Engineer: The target is an ATP cone domain-containing protein from Clostridiaceae.

Target sequence: MKVIKRDGRTQEFDISKIMVSIERSSDDAGNPMTSSDILNVSEDIKNKIWKDFKNKVGYNDIRNIVIEELTNAGFESVSKAYESQ

Starting nanobody, numbered sequentially along the chain: QVQLVESGGGLVQAGGSLRLSCAASGSISSILSMGWYRQAPGKQREVVATSASDEPPRYADSVKGRFTISRDNDKNTVDLQMNNLKPEDTADYYCRALVQLSSRSYGLYWGQGTQVTVSS

Predicted structure:
Amino acid sequence: MKVIKRDGRTQEFDISKIMVSIERSSDDAGNPMTSSDILNVSEDIKNKIWKDFKNKVGYNDIRNIVIEELTNAGFESVSKAYESQ
Amino acid sequence: QVQLVESGGGLVQAGGSLRLSCAASGSISSILSMGWYRQAPGKQREVVATSASDEPPRYADSVKGRFTISRDNDKNTVDLQMNNLKPEDTADYYCRALVQLSSRSYGLYWGQGTQVTVSS
């Protein structure tokens, strides 16, 4: 899976960058997510990306999926923190 | 699989300094982030300082300019230099690490904590 950056360049999809971003957003929201919550939501995000995209995904599509999956998992405060970044 | 061990906590007078250290051991492919969190009695656990790859350190506003986080990727350690300590810094301090275990496996681990008490 390739990620299309704003400048049109591509890089390999790296779930670890999403995990770090969620960790920070949870920290900013007062740490509502457990270790399992961060790992499980990250796996759900990866699975959604592979389901909805064939071989490439845009930065904004990833961002929208992260916001949706955090909200659907019941972490609205974390989703808002992530969105403000 | 992975174990985090904190050290360096103790009793110190206000205005003093302490250095906390956290060592990660076990089967680790890479460390994505490490950080320090604290929990004072009757309060929620809060982030103190974090270090992630390819990014500058982040600090809670209450500790900026007084605390410095540093990582040693060769030793898989993260340290917290705490200067000009205040009674409100009194808490249990916890290390946390987000690690890659294999090409497709990740883990998030907490240490057991080290107590810091700052007397007035």
């Amino acid at each position: 899976m390739k990620v299309i950056k704003r400048d049109g360049r591509t890089q390999e999809f790296d779930i670890s960058k999403i995990m770090v971003s969620i960790e920070r957003s949870s920290d900013d929201a007062g740490n509502p997510m457990t270790s399992s919550d961060i790992l499980n939501v990250s796996e759900d995000i990866k699975n959604k990306i592979w389901k909805d995209f064939k071989n490439k995904v845009g930065y904004n599509d990833i961002r929208n999926i992260v916001i949706e999956e955090l909200t659907n998992a019941g972490f609205e405060s974390v989703s808002k923190a992530y969105e403000s970044q | 699989q992975v174990q985090l061990v904190e050290s360096g906590g103790g009793l110190v007078q206000a205005g003093g300094s302490l250095r906390l250290s956290c060592a990660a051991s076990g089967s680790i492919s890479s460390i994505l982030s490490m950080g320090w969190y604290r929990q004072a009695p009757g309060k929620q656990r809060e982030v103190v300082a974090t270090s992630a790859s390819d990014e500058p350190p982040r600090y809670a506003d209450s500790v900026k300019g007084r605390f410095t986080i540093s990582r040693d990727n060769d030793k898989n350690t993260v340290d917290l230099q705490m200067n000009n300590l205040k009674p409100e810094d009194t808490a249990d301090y916890y290390c946390r690490a987000l690690v890659q275990l294999s090409s497709r496996s990740y883990g998030l681990y907490w240490g057991q904590g080290t107590q810091v008490t700052v007397s007035s």

All structures and binding effects here come from computation rather than measurement.

What does S53D/S103V/R104G do to the nanobody?

Analyst: It is predicted to be tolerated, and the starting design remains the baseline. Position 53 in CDR2 and position 103 in CDR3 have no lasting target contact before or after. Glycine removes the positive charge that R104 holds near target K46, but brings no evident benefit in this combination.

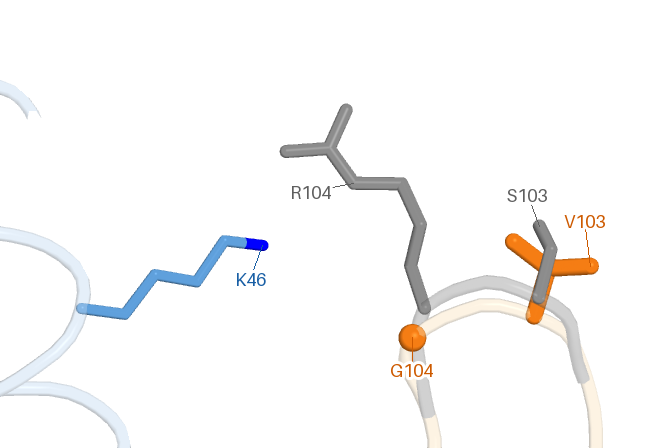
R104G and S103V near target K46, with old side chains gray, new ones orange and target residues blue. Each close-up shows one of several predicted models, with close polar atoms joined by dashes; the description keeps to bonds found in a majority of the models.

Engineer: What about S33T, in CDR1?

Analyst: Predicted affinity increases, and this mutant becomes the baseline. Threonine keeps serine's hydrogen bond to target E23 and also rests against target V20 and E23. Its extra methyl group probably fills space along the helix while the hydroxyl stays available.

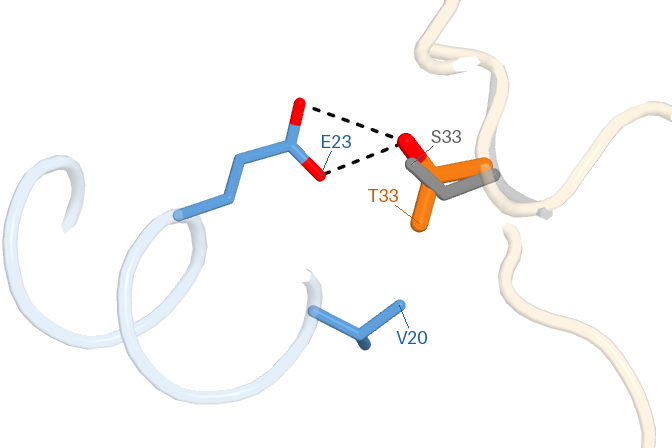
S33T beside target V20 and E23.

Engineer: And T33V/R96E/Y106V on top of that?

Analyst: That is a large predicted loss, so the baseline stands. V33 still meets target V20 but cannot hydrogen-bond to E23. In CDR3, R96 pairs with target E23 and D27, whereas glutamate puts a like charge beside E23. V106 reaches target M19 and L39, giving up tyrosine's contacts with I15 and S16.

The pose shifts: binder Y37 gains a hydrogen bond to target E23, while binder L108 loses its backbone bond to target S35 and its contact with I38. Charge repulsion is a plausible cause, though the substitutions cannot be separated.

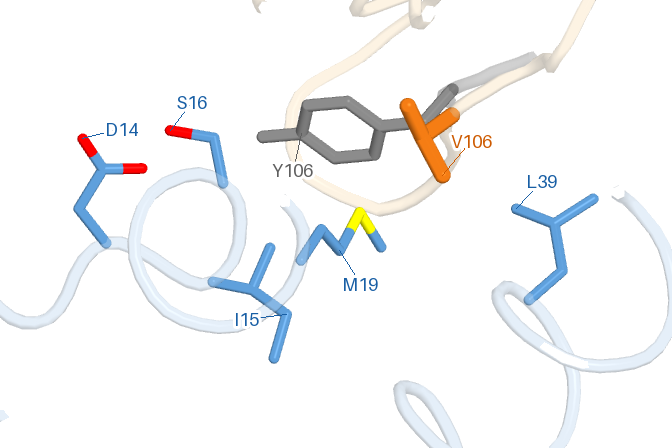
Y106V with target D14, I15, S16, M19 and L39.

Engineer: How does T33W/L98K/L108N fare?

Analyst: It is predicted to be severely damaging and is dropped. No reliable pose emerges, so only the old contacts offer clues. Tryptophan may crowd the space T33 occupies by target V20 and E23. In CDR3, L98 covers target M19, V20 and E23, and L108 lies against S35 and I38. Charged or polar replacements may suit those partly greasy patches poorly.

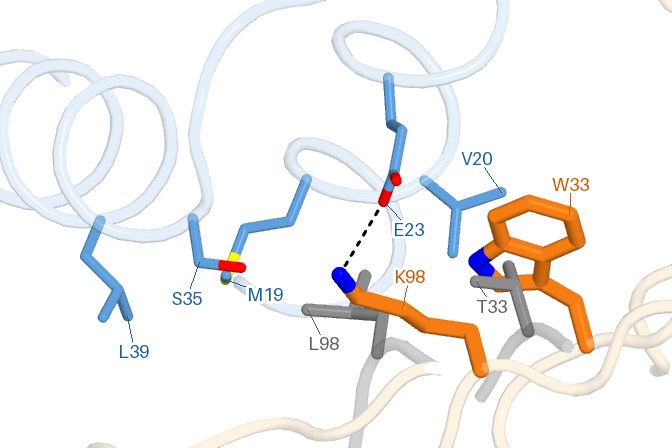
T33W and L98K with target M19, V20, E23, S35 and L39.

Engineer: What happens with L98M/R104S/Y106F, all in CDR3?

Analyst: Predicted affinity is essentially unchanged, and the baseline stays. Methionine preserves leucine's contacts, and phenylalanine covers target I15, S16 and M19 as tyrosine does, suggesting the hydroxyl is dispensable. S104 removes the like charge near target K46. Binder R96 adds a hydrogen bond to target N31, and binder L108 reaches target L39, without a net effect.

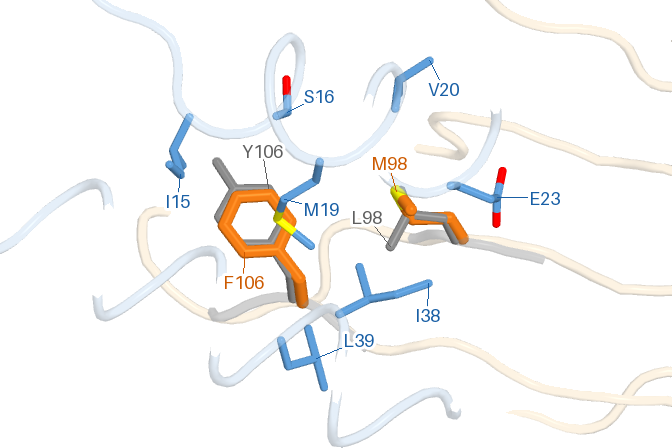
Y106F and L98M with target I15, S16, M19, V20, E23, I38 and L39.

Engineer: And L32F/T33I/R104Q?

Analyst: This mutant is predicted to be neutral and is not kept. F32 in CDR1 meets target S16 as leucine does, and Q104 only grazes target K46. I33 gives up the hydrogen bond to target E23 but extends its contacts to R24.

Binder R96 loses its salt bridges and bonds to target S35 instead, while binder Y37 and T50 gain hydrogen bonds to target E23 and R24, respectively. These exchanges may offset each other.

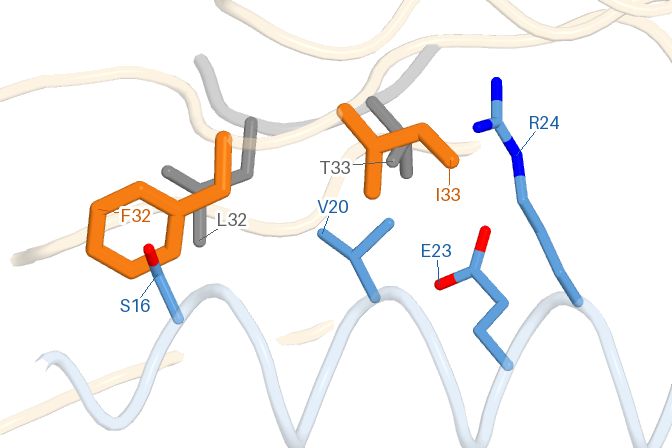
T33I and L32F with target S16, V20, E23 and R24.

Engineer: What is the effect of L32G/R96S/L98T?

Analyst: It is predicted to destabilize the complex greatly, leaving the baseline in place. The model settles on no trustworthy pose. Each substitution shortens a side chain that touches the target: L32 at S16, R96 at E23 and D27, and L98 at M19, V20 and E23. Together they probably remove too much of the binding surface.

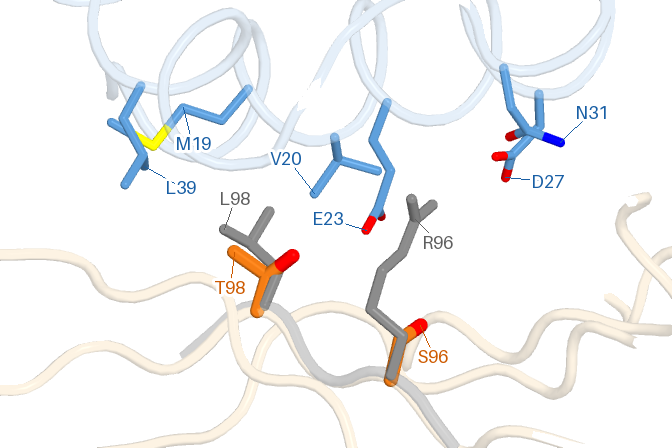
L98T and R96S overlaid on the baseline pose, with target M19, V20, E23, D27, N31 and L39.

Engineer: How about S30R/L32P/L108F?

Analyst: This is a predicted gain, and all three substitutions enter the baseline. In CDR1, S30 has no stable partner, but arginine reaches target D14 for a salt bridge and hydrogen-bonds to S16. P32 retains the contact with target S16. F108 loses leucine's backbone bond to target S35, yet its broad ring spans E23, S35, I38 and L39.

Binder R96 gains a hydrogen bond to target S35 and nestles less against E23, while binder T33 loses E23 altogether. The new charge pair and the wider ring are both plausible contributors.

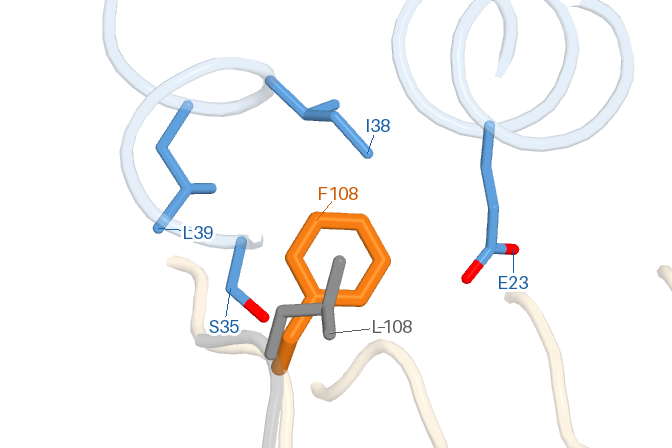
L108F with target E23, S35, I38 and L39.

Engineer: What does P57L do in CDR2?

Analyst: It is predicted to be tolerated, with no change of baseline. Neither proline nor leucine makes steady contact with the target, so the added hydrophobic bulk appears to have nothing to cover.

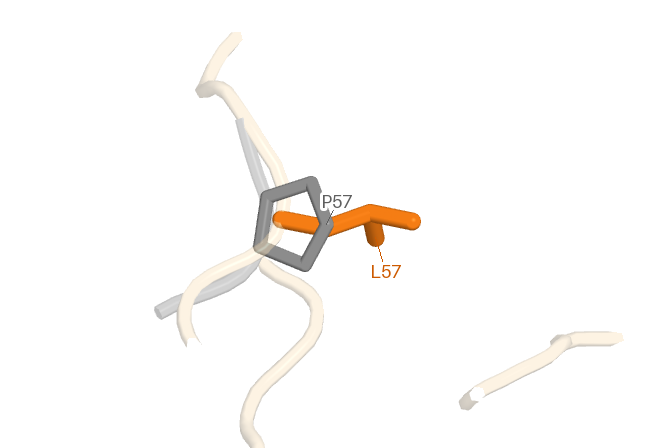
P57L, with no target residue close enough to draw.

Engineer: And T50S/D54Y/R96T?

Analyst: Predicted affinity decreases, so these are left behind. In CDR2, S50 hydrogen-bonds to target R24 and Y54 leans on target K17, where the old residues make only glancing contact. However, T96 loses arginine's salt bridge to target E23 and hydrogen bond to S35. That loss may outweigh the additions, although removing the negative charge near target K17 could also matter.

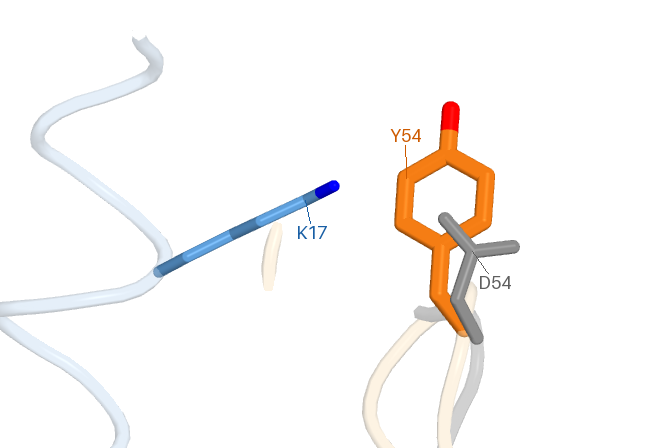
D54Y beside target K17.

Engineer: What about E55F/R58K, both in CDR2?

Analyst: The pair is predicted to stabilize the complex and joins the baseline. F55 trades a salt bridge with target R24 for contact with K17, V20 and R24. Lysine and arginine have long carbon stems, which can form a nonpolar bed for a ring alongside valine.

K58 keeps the salt bridge to target D28 and still lies along R24, without arginine's close approach of like charges. Binder T50 also gains hydrogen bonds to target R24, and binder A52 meets target V20. Either substitution could drive the improvement.

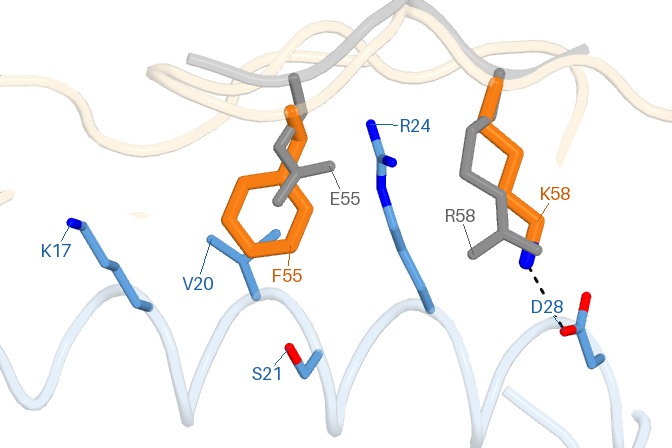
R58K and E55F with target K17, V20, S21, R24 and D28.

Engineer: What does F108Y change?

Analyst: Predicted affinity stays about level, and F108 is retained. Tyrosine keeps the ring's contacts and adds a hydrogen bond to target E23, as does binder T33. Those bonds may only repay the cost of stripping water from the polar groups.

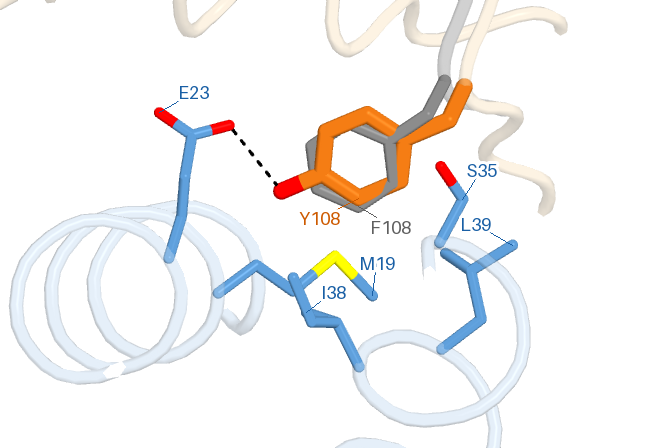
F108Y with target M19, E23, S35, I38 and L39.

Engineer: And S51G/Y106T?

Analyst: That is predicted to be damaging, and the baseline holds. Position 51 in CDR2 only brushes target R24 with either residue. T106 merely skims target M19 and L39, where tyrosine covers I15, S16 and M19. The missing ring is the likelier cause, though glycine might also loosen CDR2.

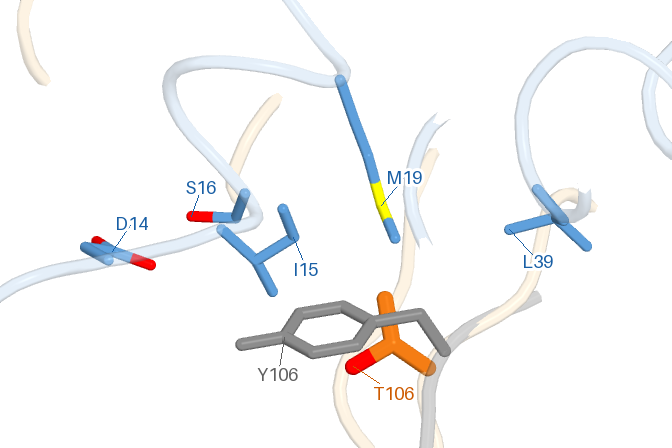
Y106T with target D14, I15, S16, M19 and L39.

Engineer: How does P32S/L98V compare?

Analyst: It gives a predicted loss and is set aside. Both positions go from firm to faint contact, S32 near target S16 and V20, and V98 near target M19 and E23. Binder F108 gains target M19 but loses E23, while binder T33 and F55 lose target V20 and R24, respectively. The replacements seem to fill the interface less snugly.

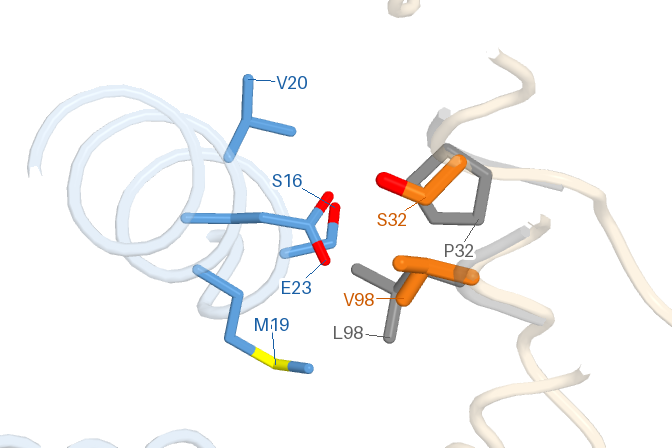
L98V and P32S with target S16, M19, V20 and E23.

Engineer: What about R96H alone?

Analyst: It is predicted to be tolerated, and the baseline keeps arginine. Histidine replaces the salt bridge to target E23 with a hydrogen bond and loses the bond to target S35. A polar link to E23 therefore appears sufficient here.

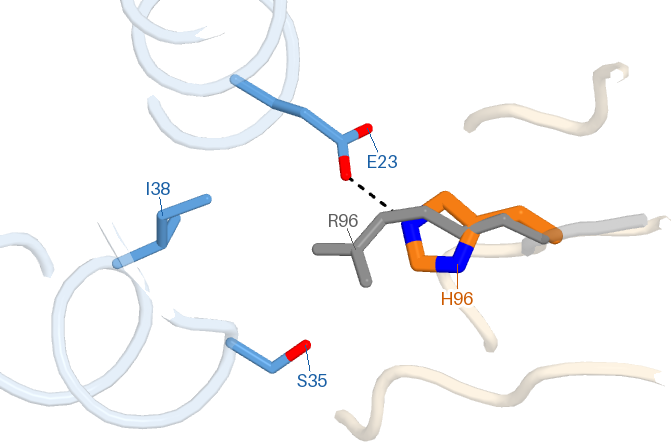
R96H with target E23, S35 and I38.

Engineer: And R96K/F108R?

Analyst: Predicted affinity decreases sharply, so neither is adopted. K96 keeps the salt bridge to target E23 but loses the bond to S35. R108 also pairs with target E23, hydrogen-bonds to S35 and lies against I38 and L39. These contacts look favorable and do not explain the drop. Possibly two positive charges crowd one glutamate, or arginine covers the hydrophobic patch less well than a ring.

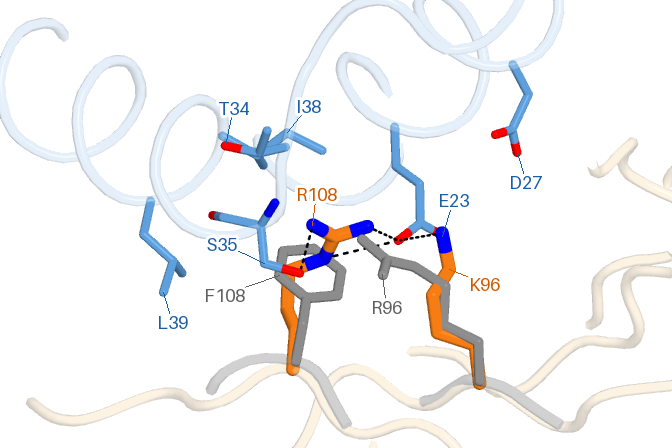
F108R and R96K with target E23, D27, T34, S35, I38 and L39.

Engineer: Which design comes out best overall?

Analyst: The nanobody carrying S30R/L32P/S33T/E55F/R58K/L108F, a large predicted gain over the start, with a confidently modelled interface.

Its sequence: QVQLVESGGGLVQAGGSLRLSCAASGSISRIPTMGWYRQAPGKQREVVATSASDFPPKYADSVKGRFTISRDNDKNTVDLQMNNLKPEDTADYYCRALVQLSSRSYGFYWGQGTQVTVSS

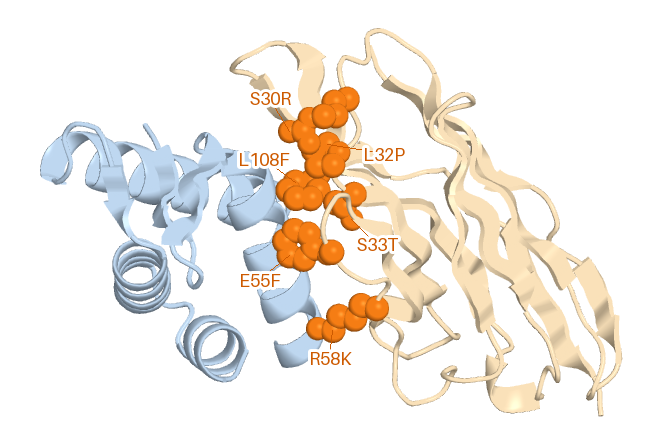
The whole final complex, with the target pale blue, the binder pale orange and side chains that differ from the start as orange spheres.

Engineer: What does this target want from a binder?

Analyst: The predictions favor nonpolar cover over its helices. That means rings at binder 55 for target K17, V20 and R24, at 106 for I15, S16 and M19, and at 108 for I38 and L39. Leucine or methionine suits binder 98 over target M19, threonine suits 33 by target V20, and proline fits 32 by target S16.

Around these, they favor partners for the target's acids: binder R30 for D14, K58 for D28, framework Y37 for D27, and arginine or histidine at 96 for E23.

They disfavor mutants that shrink binder 96, 98 or 106 to small side chains, put an acid at 96, or replace the hydrophobic residues at 98 and 108 with charged or polar ones. Those warnings come from combined substitutions, so each position's share is uncertain. Extra hydrogen bonds or salt bridges do not by themselves ensure a predicted gain.